A proline, set between a valine and a leucine in a loop, is the landmark of the site considered here on CheW, a coupling protein of bacterial chemotaxis. Nearby strands and the end of the chain complete the surface. The binder is a helical miniprotein of 85 residues. All structures and outcomes described here are computed predictions, and none comes from a laboratory measurement.

Target sequence: MSTSRQYCTFLINHLLMGIDVLEVQEVIRGRPLTPVPLAPDAVHGLINLRGQIVTAVDLRRRLALPGRAPEAPTMLIVVRLGAEVAALIADDIGDVLEVDTASFELPPETLSPAAQHLIIGVQKLPQRLLHILDAARCADVAA

Starting binder: SKKMIIKNFKKRLVYSMIGIREQLKDIKDPEEFAKQINRALSIVYRLVGGYPEKRGILPPFEEVMEKVAAVASKSNEALLALLNQ

Predicted starting complex, target first:
Amino acid sequence: MSTSRQYCTFLINHLLMGIDVLEVQEVIRGRPLTPVPLAPDAVHGLINLRGQIVTAVDLRRRLALPGRAPEAPTMLIVVRLGAEVAALIADDIGDVLEVDTASFELPPETLSPAAQHLIIGVQKLPQRLLHILDAARCADVAA
Amino acid sequence: SKKMIIKNFKKRLVYSMIGIREQLKDIKDPEEFAKQINRALSIVYRLVGGYPEKRGILPPFEEVMEKVAAVASKSNEALLALLNQ
């Protein structure tokens, strides 16, 4: 029985987030995209990943957090969800961390409803919390 | 209103596919281009009108794929013509 998990970590509005590393296909720099007019606010647009069109989801919007500064650099966390692929837009990338699952706690009750929907738990680290995201819920922005 | 929902759906679909054609312009194999256009159209449909609560209002997914995919593979002009129908 495994007592640890590995997370691909990244920053969203100074919060440390993590997604199970097994769900991450790759991490790349932010790039120009095709906007979808009148799409849900969280859909930043569509991008071409080596000839494949993929949805780019703005995690700040999904988490109901303030927008980032204009022209601030971004990173794309490309997640594989079964047969589908989506890109999650983050502010910056962190390390891959291995954490003890015994330190897993439910999300704080003070989180916004949007955050409570997407953050399935937290892992306590020496100097901060790692917020664990459900990748599938993050990518599920459409009907 | 149902009429406005359908009108917005057509706009979102057409303008999104025009942008996608530009992103895919370097694909020279016609079969690969059509494949990626079909994949993109499927994604756009889901984003702009495929939500279950709107399903009884908008054209079904299969009808949209059959009617629009060939148009989207042809040209931007063919796509824009859908707005005048």
């Amino acid at each position: 029985m495994s007592t640890s998990r590995q997370y691909c970590t990244f920053l969203i509005n100074h919060l440390l987030m993590g997604i199970d590393v097994l769900e991450v296909q790759e991490v790349i720099r932010g790039r120009p995209l095709t906007p979808v007019p009148l799409a849900p606010d969280a859909v930043h647009g569509l991008i071409n990943l080596r000839g494949q069109i993929v949805t780019a989801v703005d995690l700040r919007r999904r988490l109901a957090l303030p927008g980032r500064a204009p022209e601030a650099p971004t990173m794309l966390i490309v997640v594989r969800l079964g047969a589908e692929v989506a890109a999650l837009i983050a502010d910056d990338i962190g390390d891959v961390l291995e954490v003890d699952t015994a330190s897993f706690e439910l999300p704080p009750e003070t989180l916004s409803p949007a955050a409570q929907h997407l953050i399935i738990g937290v892992q306590k680290l020496p100097q901060r919390l790692l917020h664990i995201l459900d990748a599938a819920r993050c990518a599920d922005v459409a009907a | 209103s149902k009429k406005m929902i359908i009108k917005n759906f057509k706009k979102r679909l057409v303008y999104s596919m025009i942008g996608i054609r530009e992103q895919l312009k370097d694909i020279k194999d016609p079969e690969e281009f059509a494949k990626q256009i079909n994949r993109a159209l499927s994604i756009v449909y889901r984003l702009v009108g495929g939500y279950p609560e709107k399903r009884g209002i908008l054209p079904p997914f299969e009808e949209v794929m059959e009617k629009v995919a060939a148009v989207a593979s042809k040209s931007n002009e063919a796509l824009l013509a859908l707005l005048n129908q």

Each candidate is made from the best design so far, called the reference, and is ranked against it. The first reference is the starting binder, which has no reliably predicted position on CheW.

## Candidate 1: arginine 46 to proline

The first change is arginine 46 to proline, in the binder's second helix. Because the reference has no settled placement, the arginine has no identifiable partner. The candidate ranks about level with the reference, and the arginine stays. Proline usually disturbs a helix, but this candidate is also unplaced, so there may be no organized interface for it to spoil.

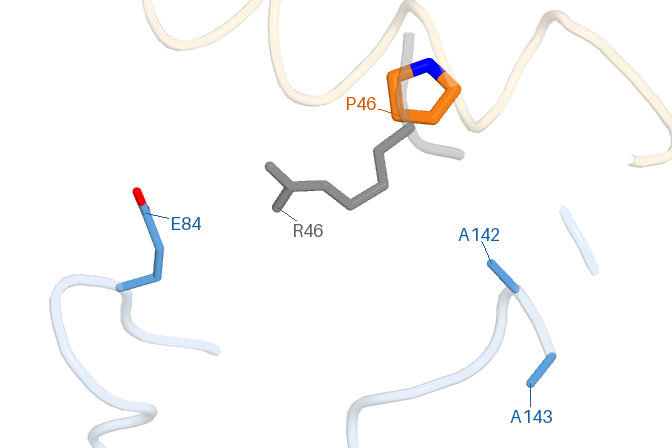
Binder arginine 46 to proline, with the old side chain in gray, the new one in orange, and CheW's Glu84, Ala142 and Ala143 in blue. These views use one predicted model apiece and draw its polar contacts as dashes; some don't hold up in repeat predictions, and the text doesn't count them.

## Candidate 2: glutamine 23 to isoleucine

In the binder's first helix, changing glutamine 23 to isoleucine replaces a polar amide with a branched hydrocarbon. No contacts can be assigned to the glutamine. The result ranks lower. The binder still lacks a dependable position, so contacts cannot explain the decline.

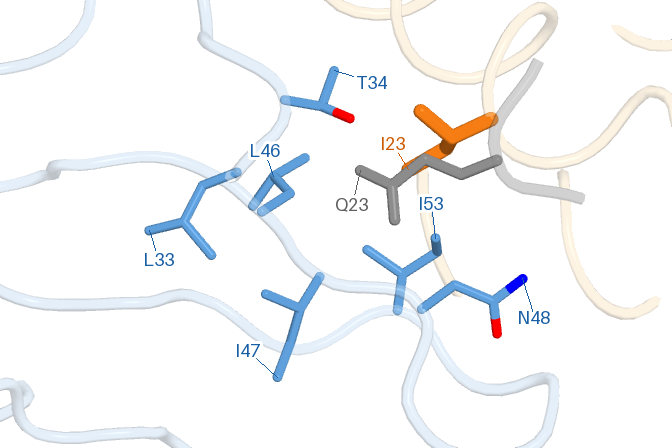
Binder glutamine 23 to isoleucine, shown with CheW's Leu33, Thr34, Leu46, Ile47, Asn48 and Ile53.

## Candidate 3: glutamine 23 to tryptophan

At the same binder position, where partners remain undefined, glutamine 23 to tryptophan introduces a large aromatic ring. This candidate ranks lower than the reference, and its placement is uncertain. Hydrophobic side chains of quite different shape both fare worse than glutamine, which hints that added nonpolar surface is of little use here.

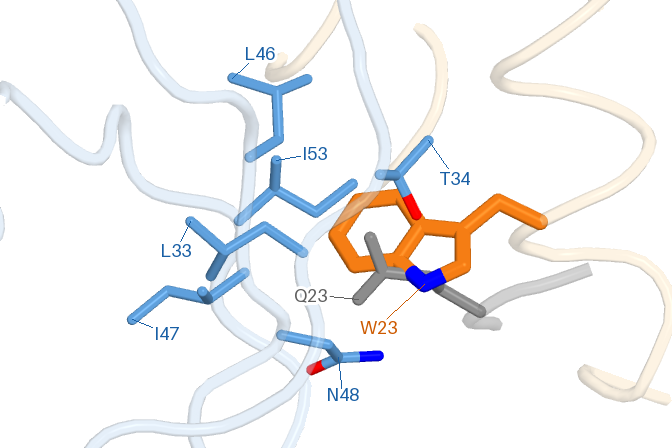
Binder glutamine 23 to tryptophan, with target residues Leu33, Thr34, Leu46, Ile47, Asn48 and Ile53.

## Candidate 4: glutamine 36 to isoleucine

The change of glutamine 36 to isoleucine removes an amide, as yet without known contacts, from the binder's second helix. The design ranks lower and is set aside. No trustworthy arrangement of the two proteins emerges, leaving the cause open.

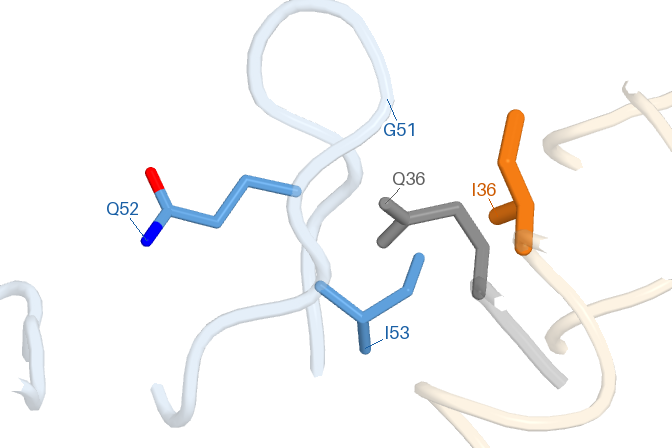
Binder glutamine 36 to isoleucine, drawn with CheW's Gly51, Gln52 and Ile53.

## Candidate 5: valine 48 to threonine

Farther along the binder's second helix, valine 48 to threonine exchanges a methyl group for a hydroxyl while keeping nearly the same shape. The valine has no assignable target contact. This candidate ranks far higher and becomes the reference, so Thr48 is carried forward.

The binder now takes a well-defined position, with its Thr48 resting against Leu38 in the CheW loop. That contact alone hardly explains so large a gain, since valine could pack in much the same way. The hydroxyl may suit a partly exposed position at the interface rim, or it may help this part of the helix settle.

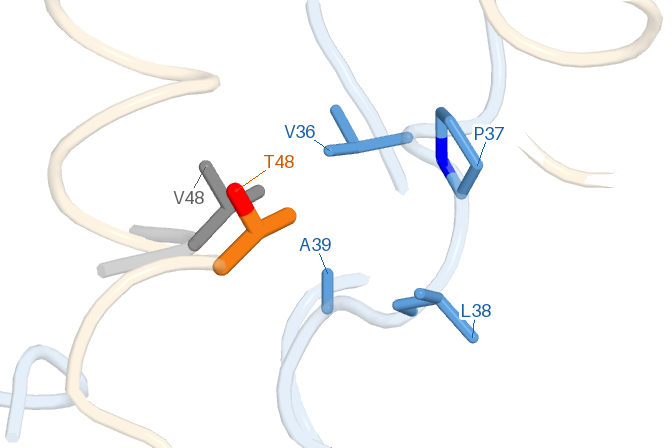
Binder valine 48 to threonine, beside CheW's Val36, Pro37, Leu38 and Ala39.

## Candidate 6: arginine 12 to glutamine

Changing arginine 12 to glutamine shortens and neutralizes a side chain in the binder's first helix that lies against CheW's Pro37. The ranking is essentially unchanged, and the reference keeps its arginine. Glutamine touches the same proline. The contact probably depends on the methylene groups that both side chains offer, with little contribution from the charge.

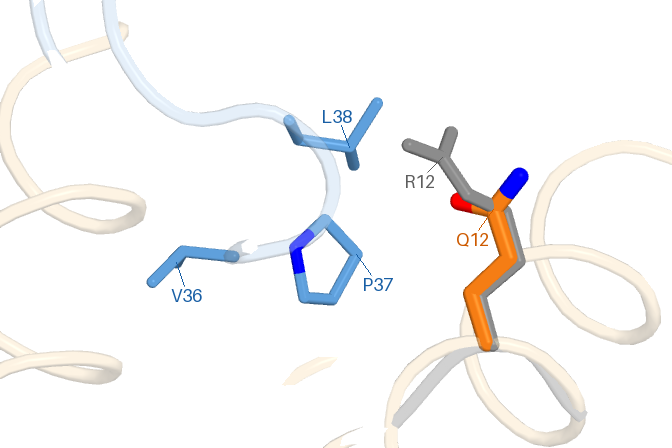
Binder arginine 12 to glutamine, with Val36, Pro37 and Leu38 of the target.

## Candidate 7: isoleucine 20 to valine

The change of isoleucine 20 to valine removes a carbon from a binder side chain in the first helix. In the reference, this isoleucine nestles among CheW's Thr34, Leu46 and Ile53. With valine, the design ranks lower.

Valine still meets the target's Thr34 and Ile53 but no longer reaches Leu46. Elsewhere, binder Leu13, Leu24 and Phe61 lose touch with CheW's Pro37, Asn48 and Leu38, respectively. The full length of isoleucine appears to fill a hydrophobic space and help seat the rest of the binder.

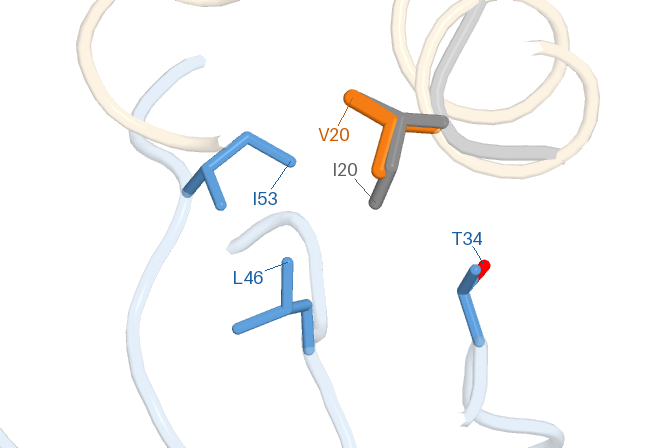
Binder isoleucine 20 to valine, among CheW's Thr34, Leu46 and Ile53.

## Candidate 8: isoleucine 43 to valine

The same shortening in the binder's second helix, isoleucine 43 to valine, alters a residue that leans on CheW's Leu46. The candidate ranks lower, and isoleucine is retained.

Valine preserves that contact, and binder Leu47 gains one with the target's Val36. However, binder Leu24 parts from CheW's Asn48, while binder Gln36 loses its packing against the target's Gln52 and its hydrogen bond to the Ile53 backbone. A plausible reading is that the smaller side chain lets the helix settle differently, loosening its fit along the target's strands.

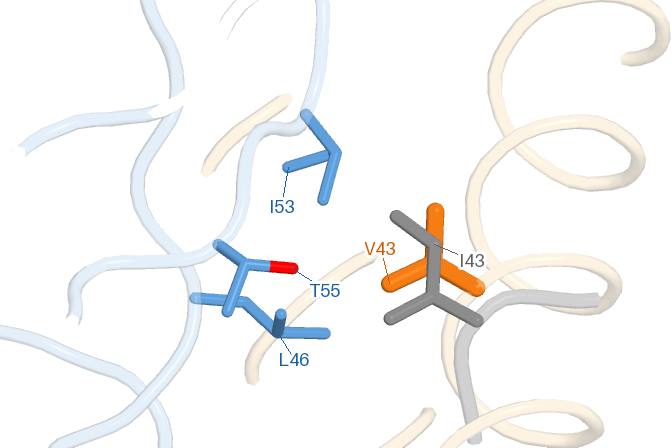
Binder isoleucine 43 to valine, shown with the target's Leu46, Ile53 and Thr55.

## Candidate 9: leucine 47 to tyrosine

Changing leucine 47 to tyrosine places an aromatic ring with a polar tip on the binder's second helix. The leucine touches CheW's Ala39, Pro40 and Val43. The new design ranks higher and takes over as the reference, carrying both Tyr47 and Thr48.

Tyrosine keeps the leucine's partners, extends to the target's Leu38 and Ala143, and forms a hydrogen bond with the backbone of its Val141. Binder Arg39 gains packing against CheW's Ile53, binder Val44 moves from the target's Val36 to Pro37, and binder Gln23 gives up its packing against the target's Asn48. Tyrosine probably suits this spot because its ring covers the nonpolar loop while its hydroxyl reaches the backbone near the end of the CheW chain.

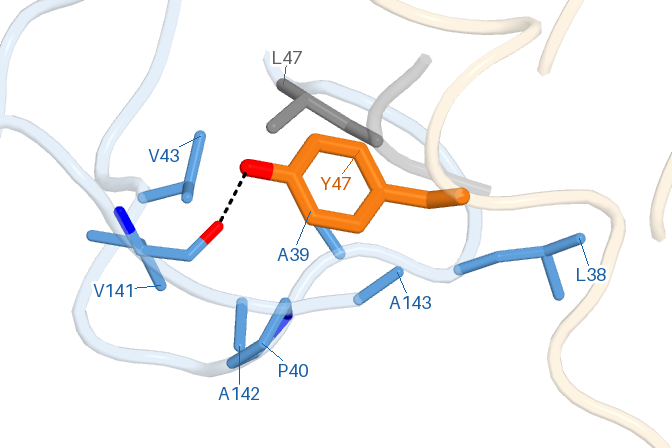
Binder leucine 47 to tyrosine, with CheW's Leu38, Ala39, Pro40, Val43 and Val141 through Ala143.

## Candidate 10: glutamine 23 to glutamate

The change of glutamine 23 to glutamate keeps the shape of this binder side chain but gives it a negative charge. In the reference, the glutamine lies against CheW's Ile47 and forms hydrogen bonds with Thr34 and the backbone of Leu46 and Asn48. Its own backbone also bonds to the target's Asn48. Glutamate ranks lower.

The new residue forms a salt bridge with CheW's Arg31 and packs against Asn48, keeping the hydrogen bonds there. The links to the target's Thr34, Leu46 and Ile47 disappear. An amide can both donate and accept hydrogen bonds, whereas a carboxylate only accepts, and the salt bridge apparently does not repay the loss.

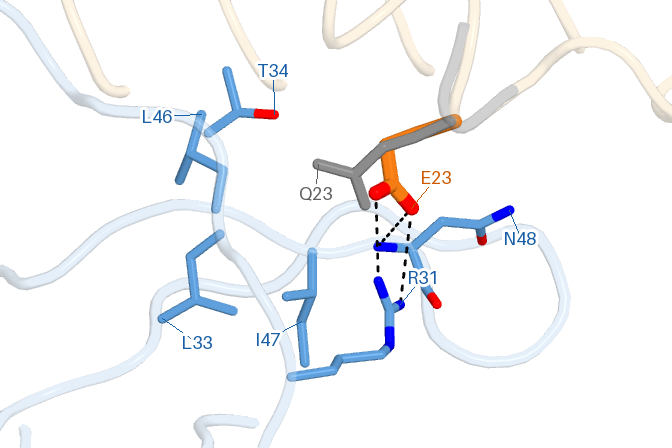
Binder glutamine 23 to glutamate, with CheW's Arg31, Leu33, Thr34 and Leu46 through Asn48.

## Candidate 11: alanine 40 to isoleucine

In the binder's second helix, alanine 40 to isoleucine enlarges a residue that only grazes CheW's Leu46 and Ile53. This candidate ranks far lower, and the binder can no longer be placed with confidence. The slight contact of alanine need not mean that there is a cavity to fill. More likely, the helix passes so close to the target that a branched side chain cannot fit.

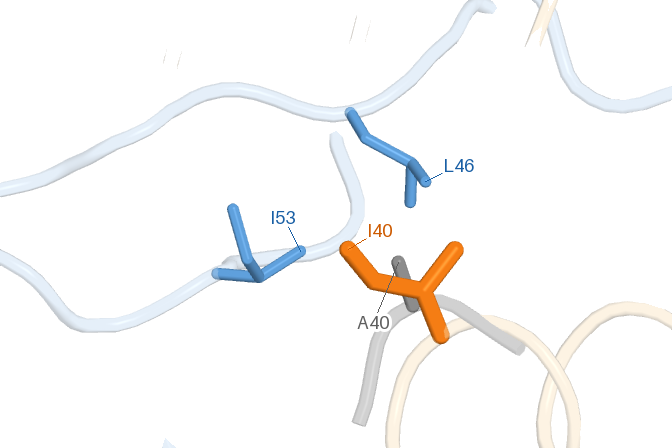
Binder alanine 40 to isoleucine, drawn with Leu46 and Ile53 of CheW.

## Candidate 12: serine 16 to tryptophan

Changing serine 16 to tryptophan puts a bulky ring on the binder's first helix, where the serine forms a hydrogen bond with the backbone of CheW's Pro35. The candidate ranks lower than the reference.

Tryptophan spreads over the target's Val36, Pro37 and Leu46, but the serine's bond is gone. Binder Ile20 also loses contact with CheW's Thr34 and Ile53, and binder Gln23 no longer bonds to that threonine. The ring seems to win its own contacts by propping the neighboring part of the helix away from the target.

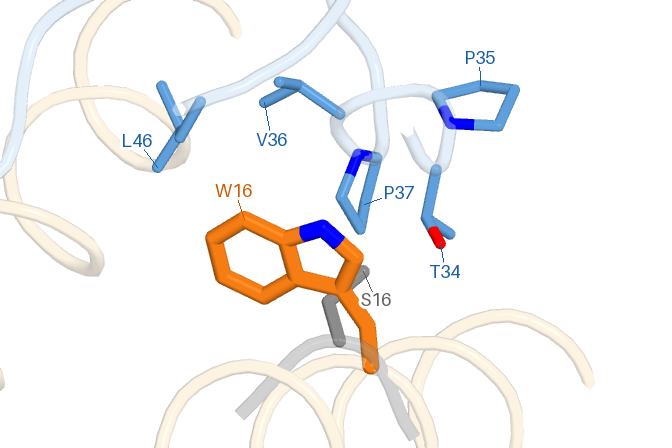
Binder serine 16 to tryptophan, beside CheW's Thr34 through Pro37 and Leu46.

## Candidate 13: tyrosine 47 to isoleucine

The change of tyrosine 47 to isoleucine returns an aliphatic side chain to this binder position. The tyrosine touches CheW's Leu38, Ala39, Pro40, Val43 and Ala143 and bonds to the Val141 backbone. With isoleucine in its place, the design ranks far lower.

Isoleucine meets only the target's Val36, Ala39 and Pro40, making no link to the end of the chain. Binder Val44 slips from CheW's Pro37 back to Val36, and binder Arg39 loses its packing against Ile53. At the target's Asn48, packing passes from binder Leu24 to Gln23. Leucine and isoleucine both trail tyrosine, which supports the inference that reach and a polar tip matter here.

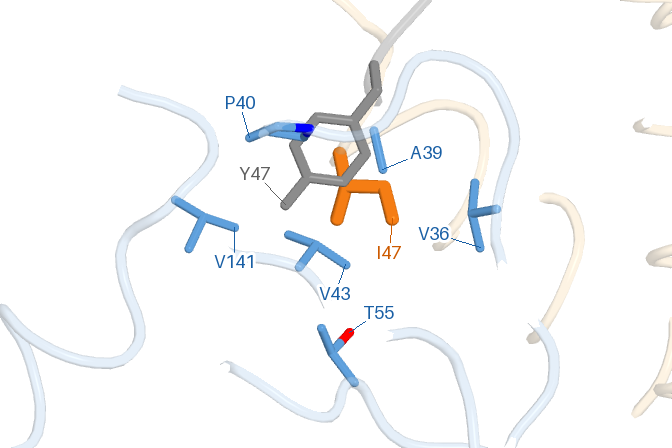
Binder tyrosine 47 to isoleucine, with the old binder overlaid on the new pose and CheW's Val36, Ala39, Pro40, Val43, Thr55 and Val141 drawn.

## Candidate 14: arginine 12 to threonine

Changing arginine 12 to threonine puts a short, branched residue where the binder's long side chain rests on CheW's Pro37. The outcome is a lower rank.

Threonine touches the target's Val36, Pro37 and Leu38. The backbone of binder Gly19 gains a hydrogen bond to CheW's Thr34, and binder Gln23 and Ala40 gain packing against the target's Asn48 and Ile53, respectively. Against this, binder Phe9 leaves CheW's Pro37 and Leu38, and binder Leu13 also leaves that proline. These hydrophobic contacts may be worth more than their replacements. Since glutamine is tolerated at position 12, length and flexibility seem more important than charge.

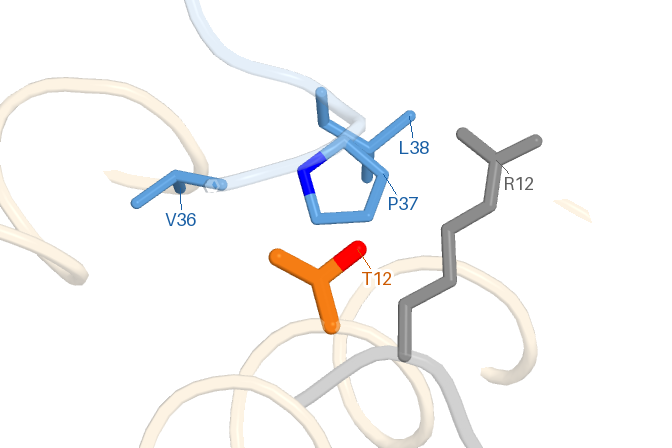
Binder arginine 12 to threonine, shown with CheW's Val36, Pro37 and Leu38.

## Candidate 15: arginine 46 to glutamine

The change of arginine 46 to glutamine removes a positive charge from the binder's second helix. In the reference, the arginine forms a salt bridge with CheW's Asp140 and a hydrogen bond with the Val141 backbone. The glutamine version ranks lower.

Glutamine finds no lasting partner on the target. Its binder neighbor Tyr47 gains contact with CheW's Val36 but loses Val43 and the bond to Val141. Arginine therefore probably steadies the end of the target chain where the tyrosine can reach it. The neutral result with proline at this position comes from a binder with no settled interface, and so with no evident salt bridge to lose.

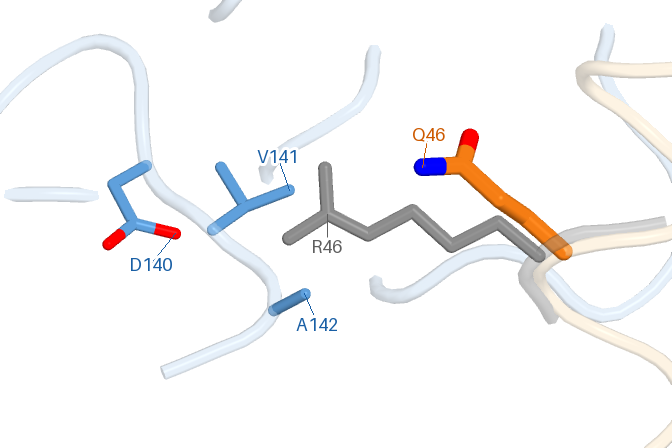
Binder arginine 46 to glutamine, with the target's Asp140, Val141 and Ala142.

## Candidate 16: alanine 40 to lysine

Changing alanine 40 to lysine introduces a long, flexible, charged side chain where the binder lightly brushes CheW's Leu46 and Ile53. The design ranks far lower.

Lysine lies along the target's Ile53, forms a salt bridge with Glu84 and bonds to the backbone of Val85, but the binder as a whole shifts. Although its Tyr47 gains packing against CheW's Val141, its Ile20 loses the target's Ile53, and its Gln23 loses the hydrogen bonds to the target's Thr34 and Leu46. Together with the isoleucine result, this suggests that position 40 has little room for a larger residue, whether nonpolar or charged.

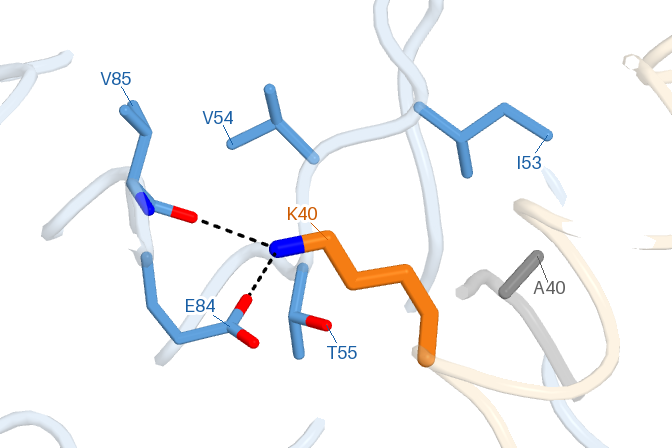
Binder alanine 40 to lysine, with the old binder overlaid on the new pose and CheW's Ile53, Val54, Thr55, Glu84 and Val85 drawn.

## What the predictions favor on CheW

The best design is candidate 9, which combines valine 48 to threonine with leucine 47 to tyrosine. It ranks far higher than the starting binder, and its interface is predicted with confidence.

Final binder: SKKMIIKNFKKRLVYSMIGIREQLKDIKDPEEFAKQINRALSIVYRYTGGYPEKRGILPPFEEVMEKVAAVASKSNEALLALLNQ

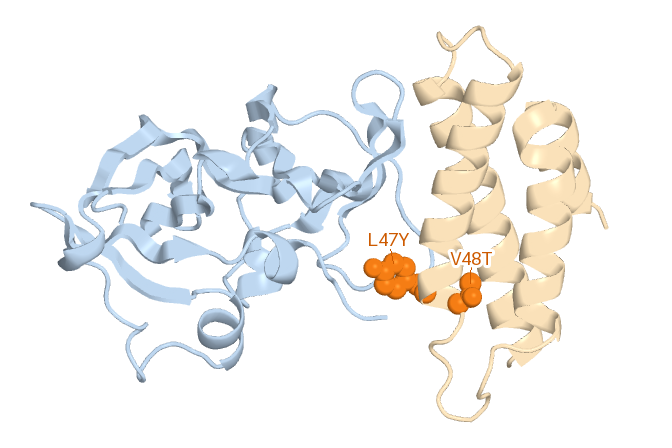
The whole final complex, with CheW in pale blue, the binder in pale orange, and the side chains that differ from the start as orange spheres.

The predictions favor a binder that covers CheW's Pro37 and Leu38 with largely nonpolar surface, supplied here by binder Phe9, Leu13, Val44 and Phe61. Beside them, binder position 12 does best with a long, flexible residue such as arginine or glutamine. Position 48 strongly favors threonine over valine, although the contacts leave the reason unclear. Over the target's Leu46, isoleucine is preferred to the shorter valine at binder positions 20 and 43.

Polar contacts, many to the target's backbone, frame this packing. Binder position 16 favors the small serine over tryptophan, and position 23 favors the glutamine amide over hydrophobic or acidic replacements. Binder Gln36 and Arg39 bond to the backbone of CheW's Ile53, with that arginine also pairing with the target's Glu84. At the end of the CheW chain, the favored arrangement is binder Arg46 pairing with the target's Asp140, and binder Tyr47 spanning from the nonpolar loop to the target's Val141 backbone.

The changes to avoid most are enlarging the binder's Ala40 and replacing its Tyr47 with a short, branched hydrocarbon. More generally, the predictions disfavor a new salt bridge or extra packing when it displaces the hydrogen bonds and hydrophobic contacts that already seat the helices.